Side-chain replacements in a nanobody against toxin CcdB

The target is toxin CcdB from Alphaproteobacteria: MAQFDVHRNLSGDERVPFLLDVQSPVLSSLKTRVVIPVVPLSEYPVPMSRINPVVEIAGVAYVLATTELAGAPATLLGEIVASLSDKRHDIVNAIDFLHQGY

The starting nanobody, numbered sequentially like the target, is: QVKLEESGGGSVQTGGSLRLTCAASGRTSSIKAVGWFRQAPGKEREFVSGIWWNYGVTGYADSVKGRFTISRDNAKNTVDLQMNSLKPEDTAIYYCAATDRRISRFRAEDFEYWGQGTQVTVSS

Modelled complex:
């Protein structure tokens, strides 16, 4: 389980197929992870370019719903389906924008 | 209306390369996605590669990932498909398609505008 791994969402909420793990590996022993919901592009209101990065996973476009960042029990993070570590800069910038507005 | 015209098809030996071009004309400002589909004899039309226009995000079918590259040329209003390491299984009519709809995945049923197709033949 690594930062920026994309996990299948085991909560049963079909509107949110995946959860992006954004928690630092330094905190990997915790029972919770900080996650960003990963939502299909067609199901998300018009994404804001800086706060809602758009990514492709297995031929499908998704929106990173950064404004819905939340803590989740680690048990809700299912199988890893992708890594977004190559998008670290965009993800961190979206989180910074959420908290700082710049 | 949007009109699409494919070019660049032809015959090539296994391991060869071809570059397909899709030229879009007409009312292109409303396009949300452009995709390449292909249809081999006796088979269903299948997704090959596509681009979500406003986001610069690209997608590929598993069968072509790593071998095909989709790109666009904003100056020429074209979308290109670079096809490398071609195999006999890639033999098909290749279609360019475009949609005004906001889509998450490339399904042929969601596309309103289609080119006439260009034949690609890969011999062994």
């Amino acid at each position: 389980m690594a930062q920026f791994d994309v996990h299948r969402n085991l909560s049963g909420d079909e509107r949110v197929p995946f959860l992006l793990d954004v928690q630092s590996p330094v905190l990997s022993s915790l029972k919770t992870r900080v996650v960003i919901p990963v939502v299909p592009l067609s199901e998300y209101p018009v994404p804001m370019s800086r706060i809602n990065p758009v990514v492709e996973i297995a031929g499908v476009a998704y929106v990173l719903a950064t404004t819905e960042l939340a803590g989740a029990p680690a048990t809700l993070l299912g199988e890893i389906v992708a890594s977004l570590s190559d998008k670290r800069h965009d993800i961190v910038n979206a989180i910074d924008f959420l908290h700082q507005g710049y | 209306q949007v009109k699409l015209e494919e070019s660049g098809g032809g015959s090539v030996q296994t391991g060869g390369s071809l570059r397909l071009t899709c030229a879009a004309s007409g009312r292109t400002s409303s396009i949300k996605a452009v995709g390449w589909f292909r249809q081999a004899p006796g088979k269903e039309r299948e997704f090959v590669s596509g681009i979500w226009w406003n986001y610069g995000v690209t997608g590929y079918a598993d069968s072509v990932k790593g071998r095909f590259t989709i790109s666009r040329d904003n100056a020429k209003n074209t979308v290109d498909l670079q096809m490398n390491s071609l195999k006999p299984e890639d033999t098909a009519i290749y279609y360019c398609a475009a949609t005004d709809r906001r889509i998450s995945r490339f399904r042929a049923e969601d596309f309103e505008y289609w080119g006439q197709g260009t034949q690609v033949t890969v011999s062994s």

Nothing here was measured, and all structures and outcomes are computational predictions.

Step 1. Y55R+V57A+R102Q+I103L ranks far worse than the starting design. In the starting binder, Y55 lies against target L41, P47 and V54, V57 touches target V54 and E56, and R102 hydrogen-bonds to the backbone of target L41, Y44 and P45. The variant has no reliable binding pose, and the blame cannot be assigned to any one replacement.

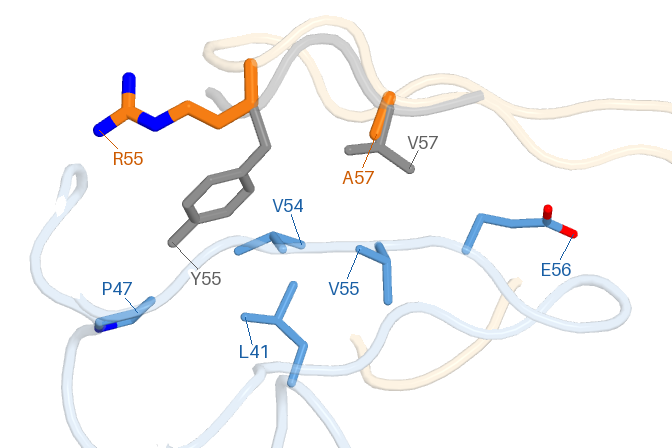
Y55R and V57A are overlaid on the earlier pose near target L41, P47, V54 and E56, with old side chains gray, new ones orange and target residues blue. These views use one predicted model apiece and draw its polar contacts as dashes; a bond that most other predictions lack is treated as absent in the text.

Step 2. V57L+R102F+I103V+S104R greatly reduces predicted binding. Binder S104, in CDR3, originally hydrogen-bonds to target S42 and to the backbone of target L41, S42 and A61. Arginine may be too long for that site, and phenylalanine lacks the side-chain donors of R102. However, the model cannot place this variant with confidence, and the individual effects remain unresolved.

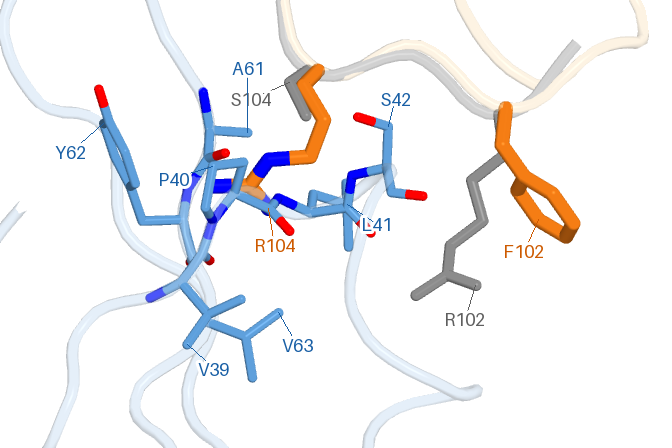
S104R and R102F are overlaid on the earlier pose near target P40, L41, S42 and A61.

Step 3. V57S is expected to hurt a great deal. The binder's valine, in CDR2, rests on V54 and E56 of a target strand, and with serine no dependable pose emerges. A small polar side chain probably cannot replace the nonpolar contact that valine makes with target V54.

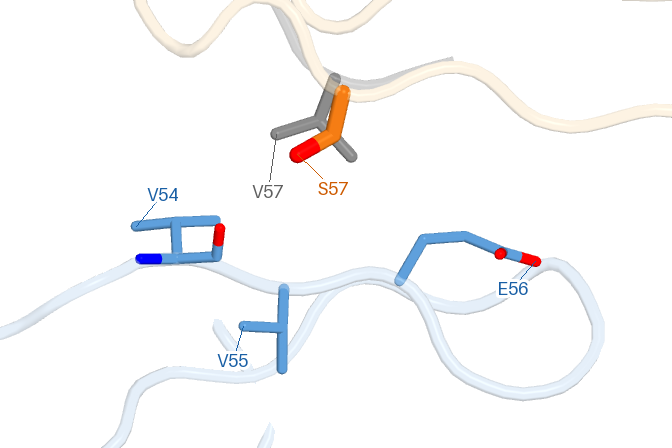
V57S is shown beside target V54, V55 and E56.

Step 4. With R102H, predicted binding is essentially unchanged. Histidine keeps the binder's hydrogen bonds to the backbone of target L41 and Y44 and loses the one to P45. It packs against target L41, S42 and P45, while binder W52 gains contact with target L41. These changes may roughly cancel, and the starting design is retained.

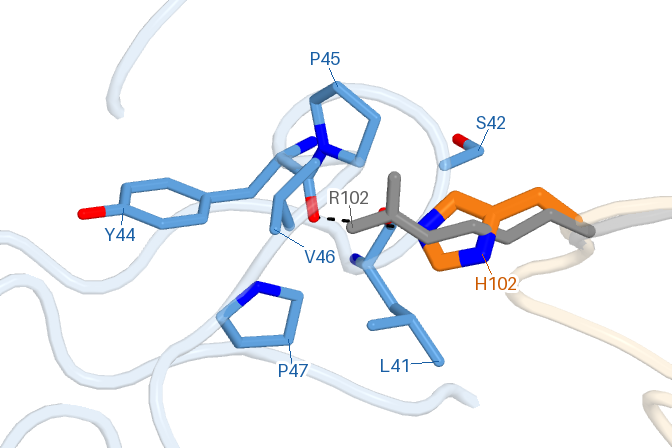
R102H is shown with target L41, S42, Y44 and P45.

Step 5. I103L, now on its own, has a strongly negative predicted effect. Binder I103 only grazes target L41 and S42, yet its isomer leaves the complex without a credible pose. The contacts do not explain this, though isoleucine's branching may help shape CDR3. This replacement alone could account for the result of step 1.

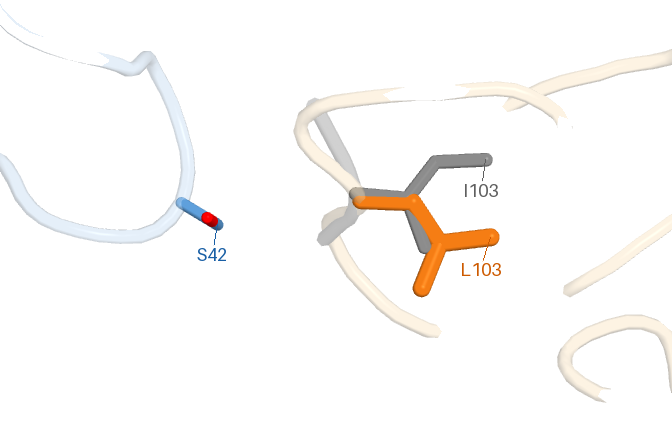
I103L is overlaid on the earlier pose next to target S42.

Step 6. G59S improves predicted binding. The binder's glycine, in CDR2, hardly reaches target E56, whereas serine packs against it and forms a hydrogen bond. A small hydroxyl group is a natural partner for glutamate, and the added contact plausibly contributes to the gain. The G59S variant becomes the best design so far.

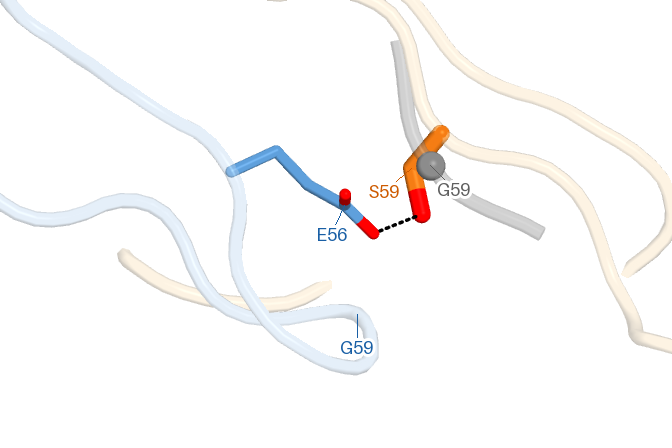
Binder replacement G59S is shown with target E56 and the target's own G59.

Step 7. V57H ranks far below the best design so far. The model no longer settles on a pose, so the packing of binder V57 against target V54 and E56 has no clear substitute. With both a smaller and a larger polar residue faring badly, this site appears to favor a compact, nonpolar side chain.

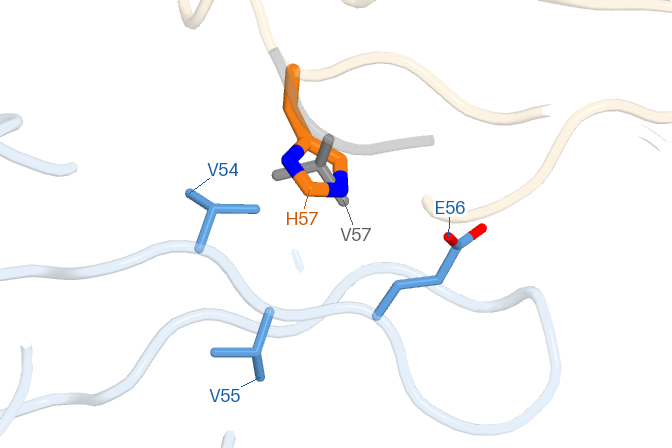
V57H is shown beside target V54, V55 and E56.

Step 8. The predicted effect of F106S is strongly negative. Binder F106 makes only marginal contact with target G59, too little to explain why the serine variant lacks a trustworthy pose. One possibility is that the aromatic ring supports the CDR3 loop from within the nanobody.

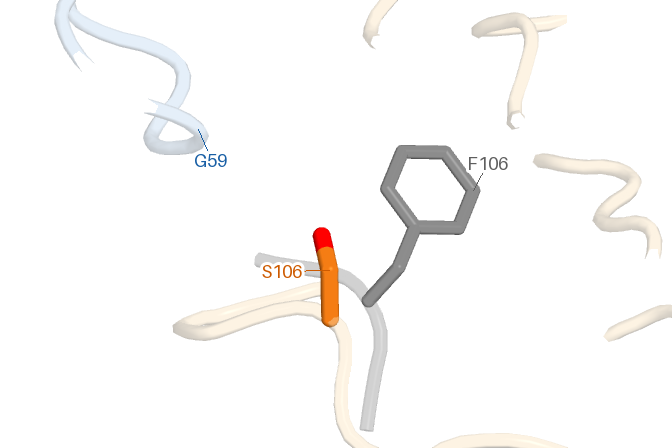
F106S is overlaid on the earlier pose near target G59.

Step 9. R102Q is expected to help. In the best design so far, binder R102 hydrogen-bonds to the backbone of target L41 and Y44 and packs against L41 and V46. Glutamine instead lies against target L41 and P45 and bonds to the P45 backbone. Arginine, histidine and glutamine can all donate hydrogen bonds to this loop, so a positive charge seems unnecessary, although the contacts do not show why glutamine does best. R102Q is carried forward with G59S, and its presence in step 1 shows how a combination can hide a useful replacement.

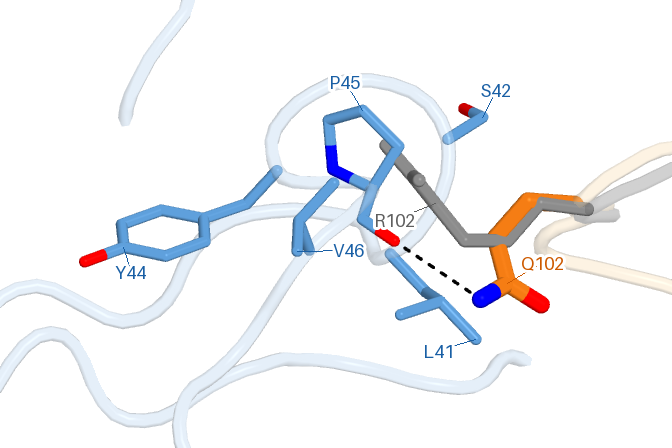
R102Q is shown with target L41, Y44, P45 and V46.

Step 10. Predicted binding is sharply reduced by Y55D. The ring of binder Y55, in CDR2, covers a nonpolar patch formed by target L41, P47 and V54. Aspartate is short and charged, which probably makes it a poor match for that surface, and the variant cannot be positioned reliably.

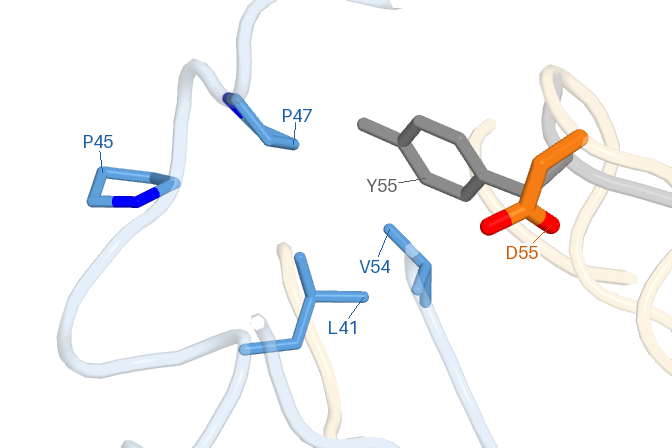
Y55D is overlaid on the earlier pose near target L41, P45, P47 and V54.

Step 11. R105F ranks worse than the best design so far. Binder R105 rests on target V60, but the phenylalanine variant adopts a different pose, with F105 against target S49, R50, I51, N52, P53 and D90. The ring may draw the binder toward another surface, and touching more residues there does not translate into better predicted binding.

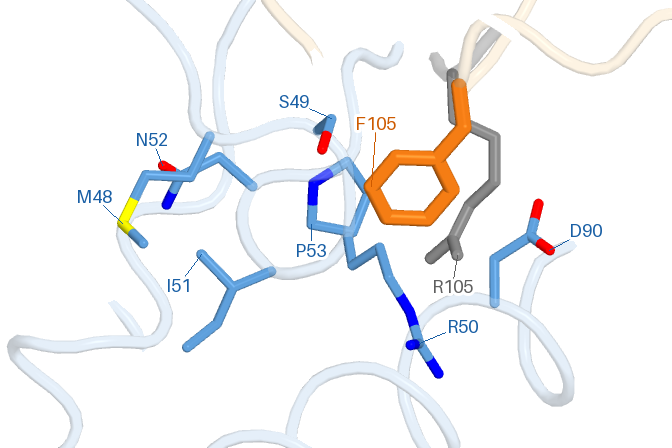
R105F is shown near target S49 to P53 and D90, with the old binder overlaid on the new pose.

Step 12. S104Y is expected to hurt severely. Binder S104 sits within hydrogen-bonding distance of target L41, S42 and A61, and with tyrosine no convincing pose is found. Tyrosine also has a hydroxyl, but it lies at the end of a bulky ring, probably too far out to make the same bonds.

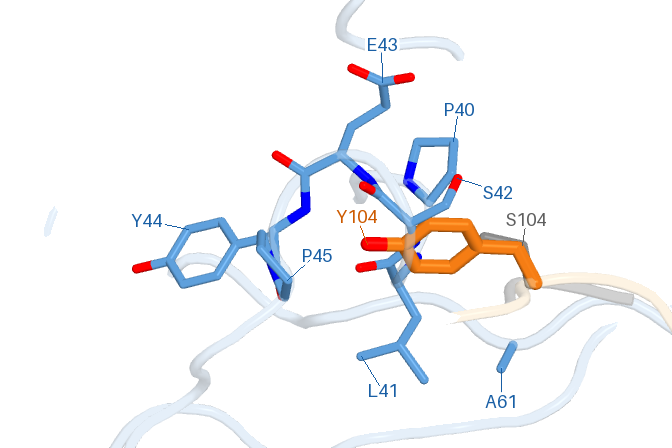
S104Y is overlaid on the earlier pose near target L41, S42 and A61.

Step 13. R105K leaves predicted binding about the same. Lysine rests on target V60 just as the binder's arginine does. Both have a flexible carbon chain with a charged tip, which seems to suit this position better than the ring of phenylalanine. With no gain, R105 stays.

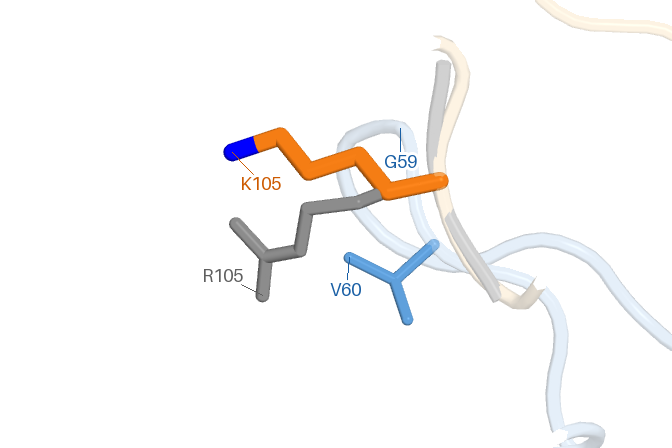
R105K is shown beside target G59 and V60.

Step 14. For T58H, the predicted effect is roughly neutral. Threonine and histidine at this binder position both merely brush target E56. Neighboring binder S59 loses its hydrogen bond and packing with E56 at no evident cost, so those contacts may not be the whole explanation for step 6. T58 is kept.

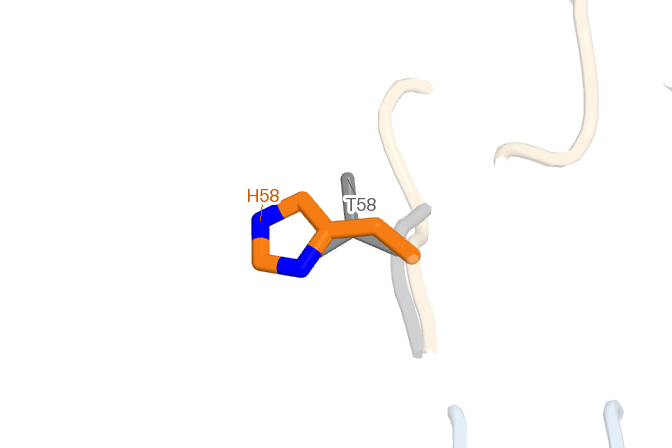
T58H is shown with no target residue close enough to be drawn.

Step 15. I31L+W53L+A108E+F111L ranks better than the best design so far. Binder position 31 is in CDR1, 53 is in CDR2, and 108 and 111 are in CDR3. None touches the target consistently before or after, so the contacts do not explain the gain. An indirect effect on loop shape is possible, but no single replacement can be credited. All four are carried forward.

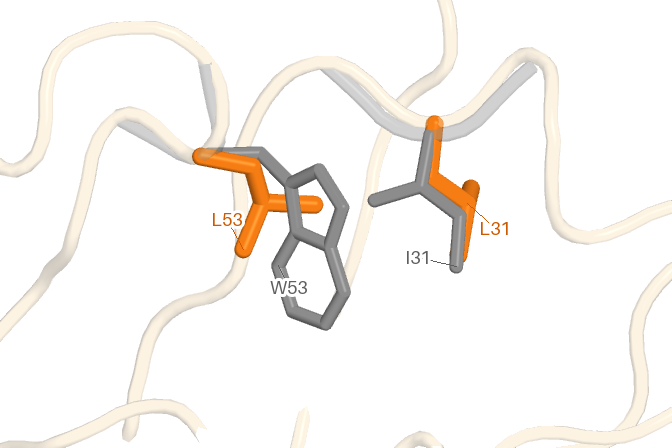
I31L and W53L are shown with no target residue close enough to be drawn.

Step 16. W52F reduces predicted binding. The binder's tryptophan, in CDR2, spans target L41, E56 and A61, while phenylalanine reaches only A61. Binder Q102 also loses its packing against target P45. The larger double ring seems necessary to bridge these target residues, so W52 is retained.

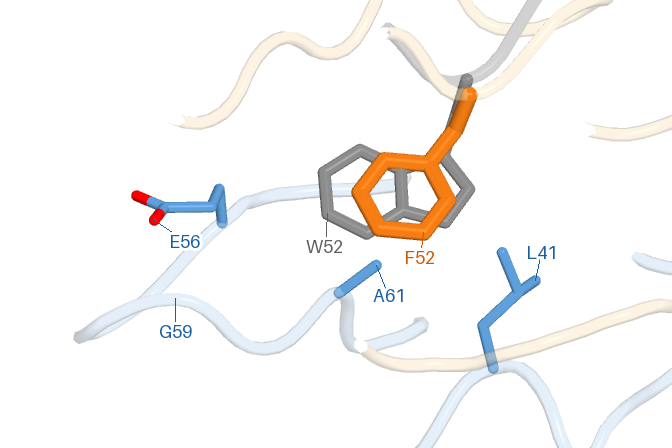
W52F is shown with target L41, E56, G59 and A61.

Step 17. S104K has a large negative predicted effect. Lysine keeps the backbone-to-backbone hydrogen bond with target A61 and packs against target S42 and V60, but the serine's bonds to L41 and S42 disappear. Binder Q102 also loses its bond and packing with target P45. As with tyrosine, a long side chain appears unable to do the close-range work of serine.

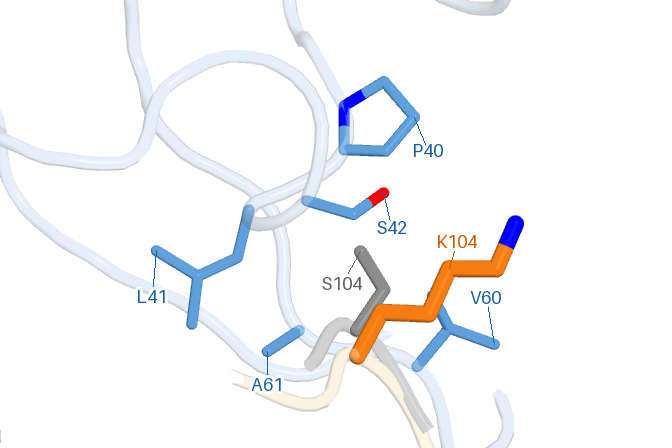
S104K is shown with target L41, S42, V60 and A61.

Step 18. Y55H+T58L+S59W+I103V ranks far worse, and the best design so far stands. The variant has no well-defined pose. Histidine offers less nonpolar surface than binder Y55 for target L41, P47 and V54, and tryptophan removes the hydroxyl that binder S59 presents to target E56. Either could matter, as could the replacements at the lightly touching binder positions 58 and 103.

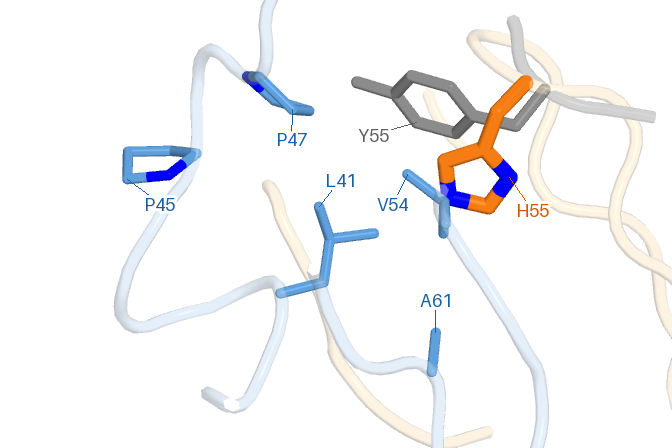
Y55H is overlaid on the earlier pose near target L41, P45, P47 and V54.

The best design overall comes from step 15 and carries I31L+W53L+G59S+R102Q+A108E+F111L. It ranks far better than the starting design, although its predicted interface is only moderately confident.

Its sequence is: QVKLEESGGGSVQTGGSLRLTCAASGRTSSLKAVGWFRQAPGKEREFVSGIWLNYGVTSYADSVKGRFTISRDNAKNTVDLQMNSLKPEDTAIYYCAATDRQISRFREEDLEYWGQGTQVTVSS

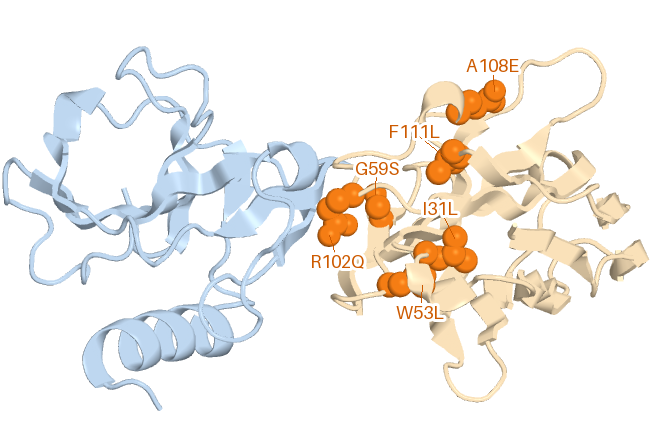
The whole final complex is shown with the target pale blue, the binder pale orange and the side chains that differ from the start as orange spheres.

Against CcdB, the predictions favor a binder whose CDR2 covers nonpolar surface while its CDR3 makes hydrogen bonds to the target backbone. In CDR2, that means a large aromatic W52 across target L41, E56 and A61, the ring of Y55 on target L41, P47 and V54, and a compact V57 against target V54 and E56. A small polar S59 beside target E56 is preferred to glycine.

In CDR3, the predictions favor a hydrogen-bond donor at binder position 102, with glutamine against target L41 and P45 the best of those tried. Position 104 calls for a small serine that bonds to target L41, S42 and A61, and position 105 accepts arginine or lysine over target V60. Binder I103 and F106 are worth keeping despite their scant contact, and the step 15 replacements are supported only as a set.

The changes expected to hurt are a smaller ring at binder position 52, aspartate at 55, polar residues at 57, leucine at 103, long or bulky side chains at 104, phenylalanine at 105 and serine at 106.